Researcher: The target is SwrAA, a swarming motility protein from Bacillus, or possibly one domain of it. What is the site like?

Modeller: It is mostly helical, with adjoining loops, and mixes aromatic and polar side chains. All structures and outcomes here are computed, not measured, so every verdict on binding rests on a predicted interface.

Researcher: The target sequence is: MGKKSSTIRKKIFEQLFQEMKKRDNSLHLSNVRVYKGVQFFCIYLANYTEIKHIDEICKIVIEDFFQYLLNNQKQNGMSLSDMKKTISAIQEITNVSSCEHLFDFSLSNLSLWAKLK

The starting design, a two-helix minibinder, is: QIDPVDRFMRLLMRLWARLTKANEDEDDDERRRARRSAASIARWDAIFSILASLFFALLDEEEDD

Each trial alters the best design so far, which we call the parent sequence. In which direction does Met13Glu + Phe56Met push predicted binding?

Modeller: Downward, and the binder has no reliable placement. In the parent, Met13 in the first helix lies against target Phe40 and Tyr68, while Phe56 in the second meets target Arg9, Lys10 and Ile43. Putting a charge among aromatic rings and removing a broad packing surface could each be costly.

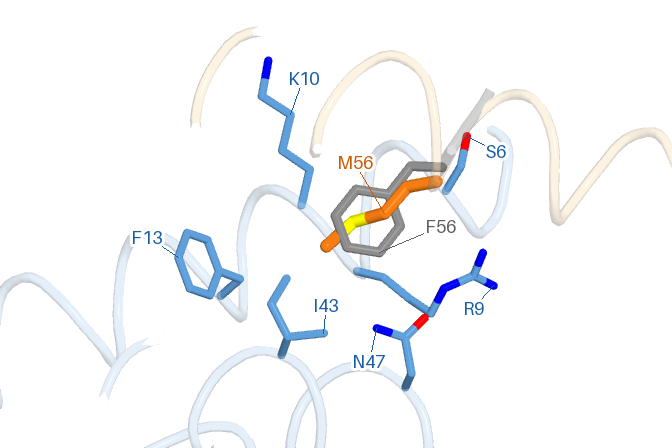
Phe56Met near target Arg9, Lys10 and Ile43, with the old side chain gray, the new one orange and target residues blue. The close-ups each come from a single predicted structure, whose polar contacts are dashed; the discussion ignores those that don't recur across predictions.

Researcher: Does Thr20Ser + Asp60Glu leave predicted binding intact?

Modeller: Yes, essentially untouched. Ser20 in the first helix keeps threonine's hydrogen bond to target Lys36, and Glu60 in the second keeps aspartate's bonds to target Ser6. Both preserve the polar group, which probably explains the tie. The parent stays.

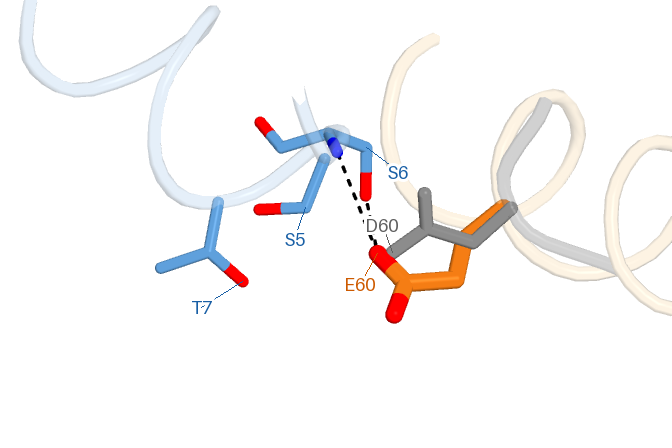
Asp60Glu beside target Ser5, Ser6 and Thr7.

Researcher: Does the Trp16Asn + Glu24Ala + Asp45Ser + Phe56Trp variant retain less affinity than the parent?

Modeller: Yes, it is predicted to retain less, with no dependable pose. It gives up Trp16's ring against target Lys36, Gln39 and Phe40, and Glu24's salt bridge to target Arg33. It also shortens Asp45, which hydrogen-bonds to target Tyr35 and Gln39, and enlarges Phe56. No single change can be blamed.

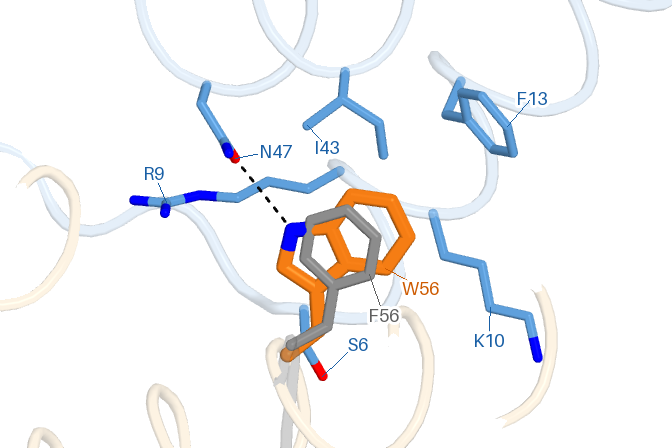
Phe56Trp near target Arg9, Lys10, Phe13 and Ile43.

Researcher: Which way does Met13Val + Arg33Lys + Ser37Glu + Leu59Glu move things?

Modeller: Predicted binding falls, and the pose is uncertain. In the parent, binder Arg33 and Leu59 make little or no contact, while Ser37 in the loop hydrogen-bonds to the backbone of target Ser30. Valine, like glutamate earlier, may be a poor substitute for Met13's long nonpolar reach toward target Phe40 and Tyr68, though other changes cloud both results.

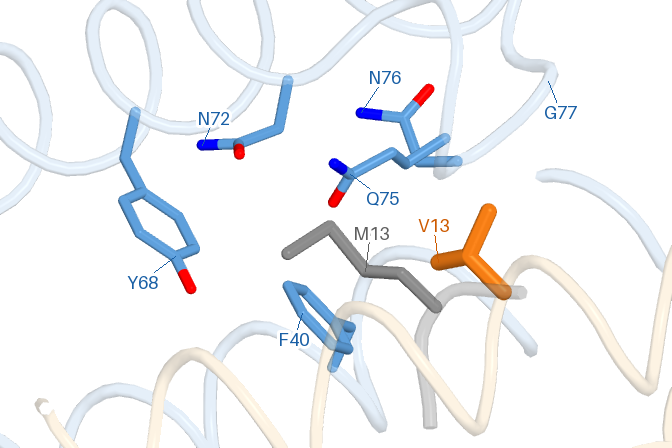
Met13Val laid onto the earlier design's pose, near target Phe40, Tyr68 and Asn76.

Researcher: Does binding hold up with Arg10Tyr + Leu59Ile?

Modeller: Yes, the prediction is about level, so the parent stays. Arg10 rests against target Gln75, whereas tyrosine only grazes target Asn72. Position 59 brushes target Arg9 with either side chain. Binder Ser37 and Asp60 each lose a hydrogen bond to the target backbone, apparently at little cost.

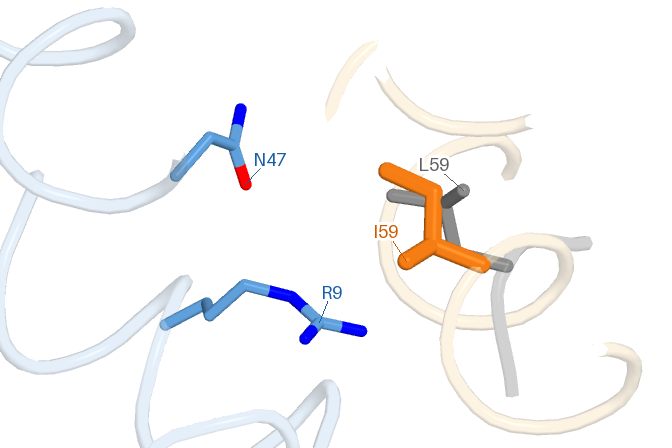
Leu59Ile beside target Arg9 and Asn47.

Researcher: Is the Met9Gln + Phe56Ala variant a weaker binder than the parent?

Modeller: Yes, it is predicted to be weaker, and its placement is unresolved. Met9 in the first helix nestles among target Phe40, Ile43, Tyr44, Tyr48 and Tyr68, a largely nonpolar setting that probably disfavors an amide. Alanine also removes the Phe56 ring, so both helices may lose support.

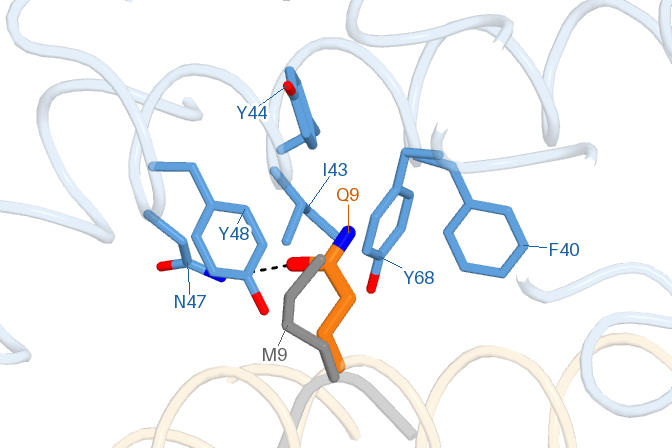
Met9Gln among target Phe40, Ile43, Tyr44, Tyr48 and Tyr68.

Researcher: In which direction does Leu12Tyr + Asp64Arg push binding?

Modeller: Upward in the prediction, and this becomes the parent sequence. Leu12 in the first helix only skims target Phe40 and Ile43. Tyrosine settles against both and hydrogen-bonds to target Gln39, its ring and hydroxyl suiting that mixed surface. Position 64 has no steady contact either way, so Tyr12 is the likelier cause, though it is not isolated. The pose also shifts, and binder Arg14 gains a backbone-to-backbone hydrogen bond with target Gln75.

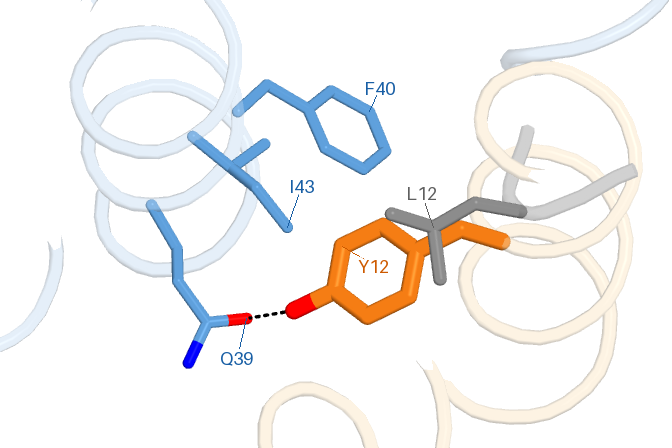
Leu12Tyr beside target Gln39, Phe40 and Ile43.

Researcher: Does Arg14Leu + Ile41Met + Phe56Met + Asp60Ser leave binding intact?

Modeller: No, predicted binding is badly impaired, with no trustworthy pose. In the parent, Arg14 meets target Gln75, Ile41 touches target Leu27 and Leu29, and Asp60 hydrogen-bonds to target Ser6. Phe56 now lies against target Phe13 as well as Ile43. Every variant replacing it has fared worse, suggesting its ring fits well, but it is never changed alone.

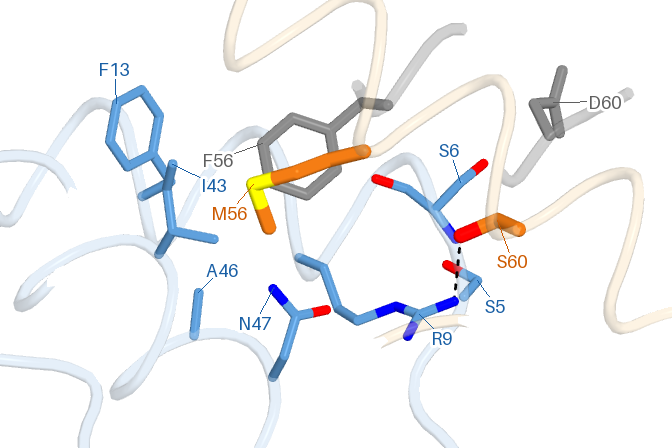
Phe56Met + Asp60Ser near target Ser6, Arg9, Phe13 and Ile43.

Researcher: Does the Arg10Leu + Asp60Ile variant retain less affinity than the parent?

Modeller: No, it is expected to retain about the same, and the parent stays. Leu10 keeps the contact with target Gln75. Ile60 touches target Ser6 without aspartate's hydrogen bond, while binder Glu63 picks up a bond to that serine's backbone and may compensate. Neither position seems to need its charge.

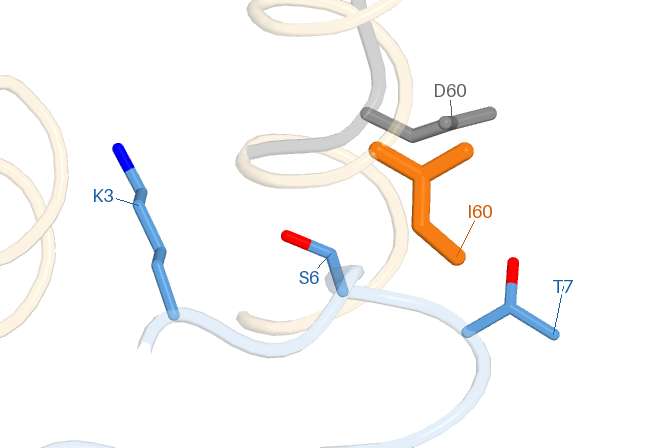
Asp60Ile near target Lys3, Ser6 and Thr7.

Researcher: Where does Asp6Trp + Trp16Gln take predicted binding?

Modeller: Sharply down, leaving the binder without a settled position. Tryptophan cannot mimic Asp6's carboxylate, which hydrogen-bonds to target Tyr48. Trp16 spans target Tyr35, Lys36 and Phe40 and hydrogen-bonds to target Gln39. Glutamine could offer such a bond but, like asparagine earlier, lacks the broad surface. Either loss may matter.

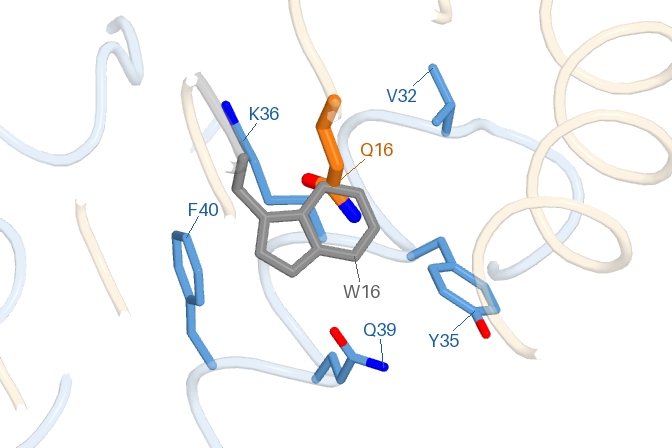
Trp16Gln laid onto the earlier design's pose, near target Tyr35, Lys36, Gln39 and Phe40.

Researcher: Does binding survive Asp6Phe + Arg14His?

Modeller: No, the prediction is far poorer and gives no credible pose. Another bulky ring replaces the acid that bonds to target Tyr48, hinting that position 6 favors aspartate. Histidine could in principle keep Arg14's backbone bond to target Gln75, but it changes the side chain lying there, so the blame remains open.

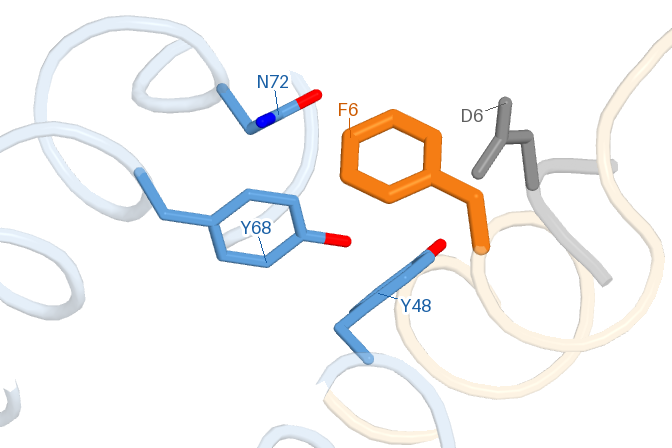
Asp6Phe laid onto the earlier design's pose, near target Tyr48, Tyr68 and Asn72.

Researcher: Does Arg14Thr + Trp44Glu have less affinity than the parent?

Modeller: Yes, much less is predicted, and no arrangement is convincing. Trp44 in the second helix covers target Val32 and Tyr35 and donates a hydrogen bond to the backbone of target Ser30. Glutamate is poorly equipped for either job. Arg14 is again replaced in a variant that fares badly, so it could also contribute.

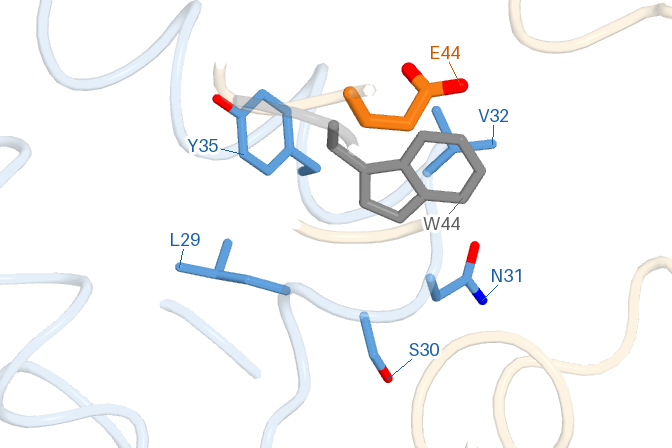
Trp44Glu laid onto the earlier design's pose, near target Ser30, Val32 and Tyr35.

Researcher: In which direction does Thr20Gln + Asp60Glu push binding?

Modeller: Strongly upward in the prediction, making this the parent sequence. Gln20 keeps the hydrogen bond to target Lys36, while Glu60 loses its bond to target Ser6 and only brushes it. Binder Trp16 gains target Val32, binder Glu63 engages target Ser5 and Ser6, and binder Arg14 leaves target Gln75. Asp60Glu gave a tie alongside Thr20Ser, which points toward glutamine's longer reach, but that was on another parent. The contacts do not explain so large a gain.

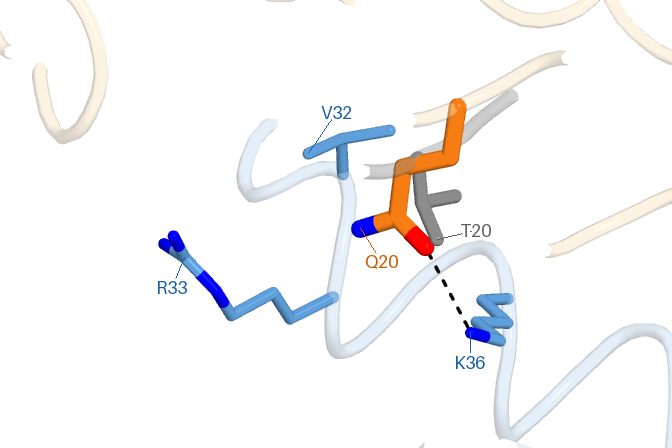
Thr20Gln near target Val32, Arg33 and Lys36.

Researcher: Does Ile41Phe + Leu59Met + Glu60Gln + Glu63Lys leave binding intact?

Modeller: No, predicted binding suffers greatly. Phe41 keeps target Leu29 but trades target Ser30 for Tyr35, and binder Arg36 loses its hold on the target loop at Ser26 and Leu27. Met59 and Gln60 sit closer to target Asn47 and Ser6, respectively. Lys63 abandons glutamate's hydrogen bonds to target Ser6 for one to the backbone of target Gly2. The disturbed loop contacts and the charge reversal are both plausible causes.

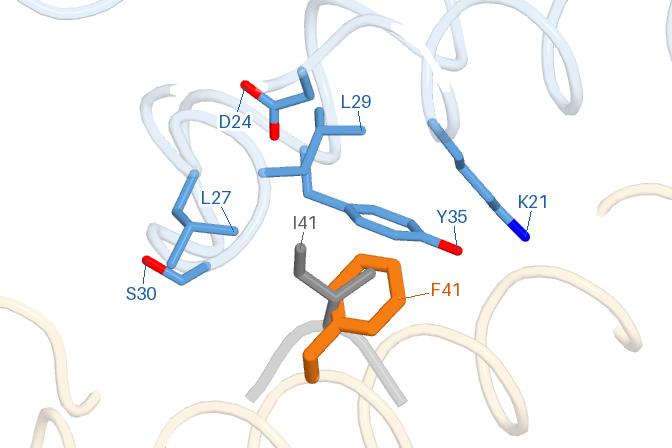
Ile41Phe near target Leu27, Leu29, Ser30 and Tyr35.

Researcher: Does the Asp45Glu + Ala57Ser variant retain less affinity than the parent?

Modeller: Yes, far less, according to the prediction. Asp45 in the second helix forms a salt bridge with target Lys21 and a hydrogen bond with target Tyr35. Glutamate merely rests against the tyrosine, and binder Trp16 loses several contacts too. Position 57 makes no steady contact either way, so the likelier explanation is that one extra methylene misplaces the carboxylate.

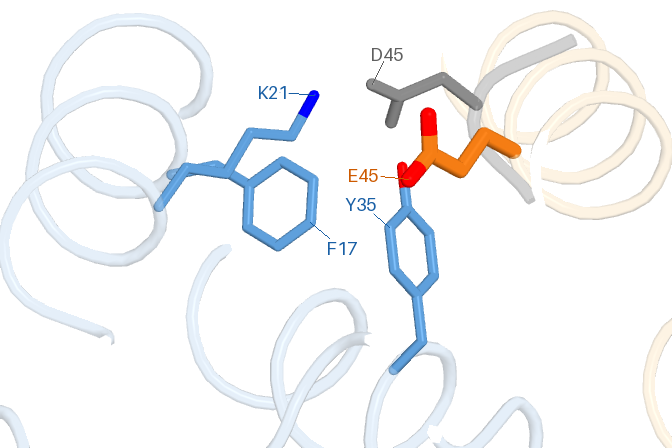
Asp45Glu near target Phe17, Lys21 and Tyr35.

Researcher: Which way does Val5Ile + Arg10Pro + Ala17Ile + Leu54Gly move predicted binding?

Modeller: Upward, and all four changes pass into the parent sequence. Ile5 keeps valine's contacts with target Asn47 and Tyr48 and adds target Arg9. Ala17 only grazes target Lys36, whereas Ile17 reaches target Asn76 and Gly77. Pro10 still meets target Gln75, and position 54 stays off the interface. The larger nonpolar side chains may drive the gain, since proline and glycine usually destabilize helices, but none is isolated.

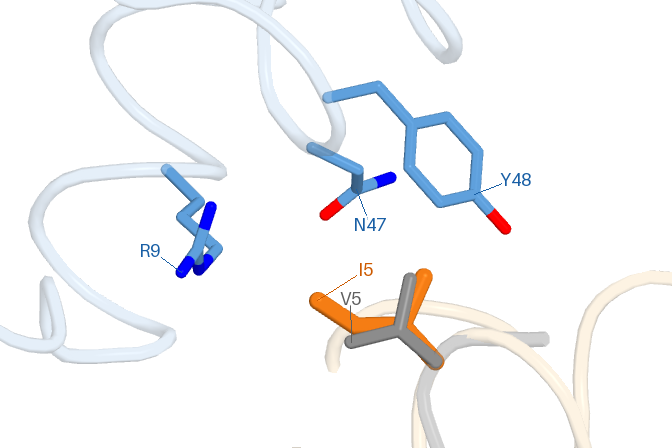
Val5Ile beside target Arg9, Asn47 and Tyr48.

Researcher: Does binding hold up with Ile5Lys + Asp6Glu + Phe48Leu + Glu63Asp?

Modeller: No, it is predicted to drop steeply, with the pose in doubt. Lys5 would bring positive charge near target Arg9, and Leu48 removes a ring that lies against target Val32 and Tyr35. The acids keep their charge but change length, which might spoil the hydrogen bonds from position 6 to target Tyr48 and from position 63 to target Ser6.

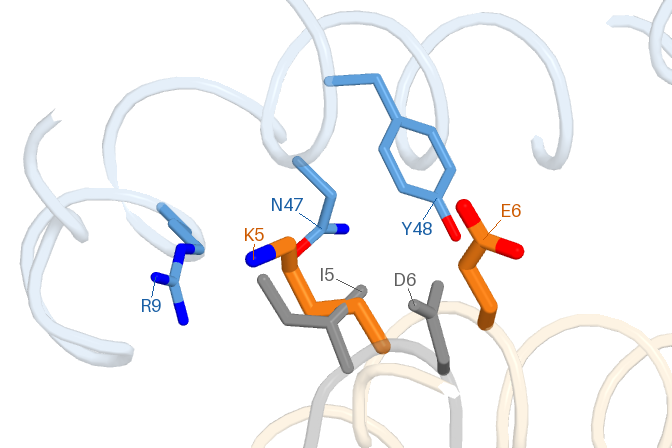
Ile5Lys + Asp6Glu near target Arg9, Asn47 and Tyr48.

Researcher: Is Tyr12Phe + Ile17Leu + Ser40Pro + Glu60Met weaker than the parent?

Modeller: Yes, it is predicted to be much weaker and cannot be placed reliably. Phe12 lacks the hydroxyl that bonds to target Gln39, and Leu17 reshapes the side chain meeting target Asn76 and Gly77. Proline may distort the second helix where binder Ser40 touches target Ser30. Glu60 makes little contact, so it is the least obvious suspect.

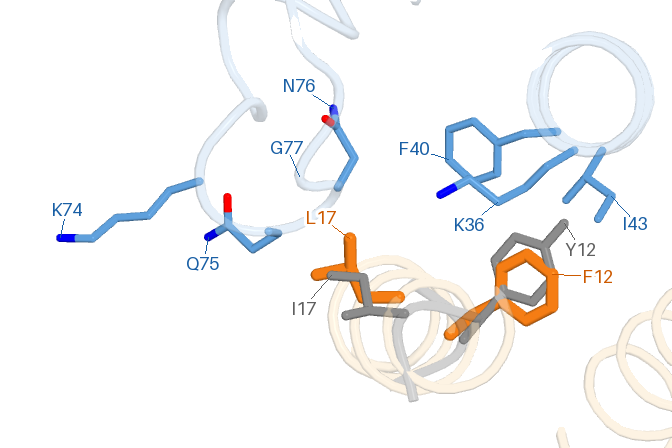
Ile17Leu + Tyr12Phe near target Phe40, Ile43, Asn76 and Gly77.

Researcher: Which design is best overall?

Modeller: The one carrying Val5Ile + Arg10Pro + Leu12Tyr + Ala17Ile + Thr20Gln + Leu54Gly + Asp60Glu + Asp64Arg. It is predicted to bind far better than the starting design, with a confidently modelled interface.

Its sequence is: QIDPIDRFMPLYMRLWIRLQKANEDEDDDERRRARRSAASIARWDAIFSILASGFFALLEEEERD

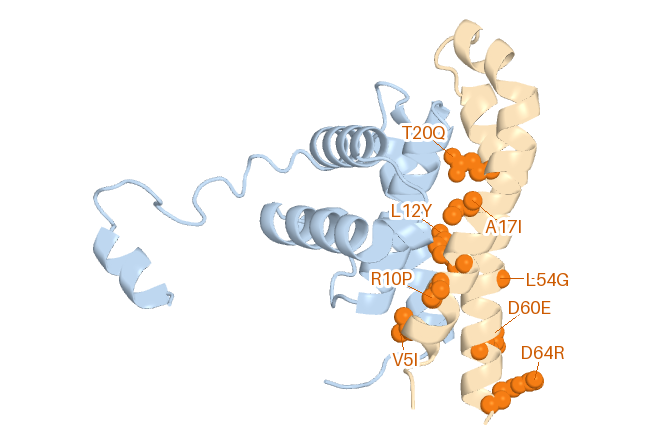
The whole final complex, with the target pale blue, the binder pale orange and side chains that differ from the start as orange spheres.

Researcher: What does this target want from a binder?

Modeller: The predictions favor a nonpolar and aromatic face across both helices, though changes always came in groups, so individual roles are inferred. In the first helix, Met9 and Met13 supply long, flexible side chains to the patch around target Phe40, Ile43, Tyr48 and Tyr68. Tyr12 and Trp16 combine ring packing with hydrogen bonds to target Gln39, and isoleucines at 5 and 17 extend the contact. In the second helix, Trp44 and Phe48 cover target Val32 and Tyr35, while Phe56 meets target Phe13 and Ile43.

The favored polar pairings are binder Asp6 with target Tyr48, Gln20 with target Lys36, Glu24 with target Arg33, Asp45 with target Lys21 and Tyr35, and Glu63 with target Ser6. Binder positions 10 and 60 accept varied side chains. The predictions argue against shrinking the aromatics, putting polar groups in place of the methionines, replacing Arg14, or assuming that aspartate and glutamate are interchangeable where the acid's reach matters.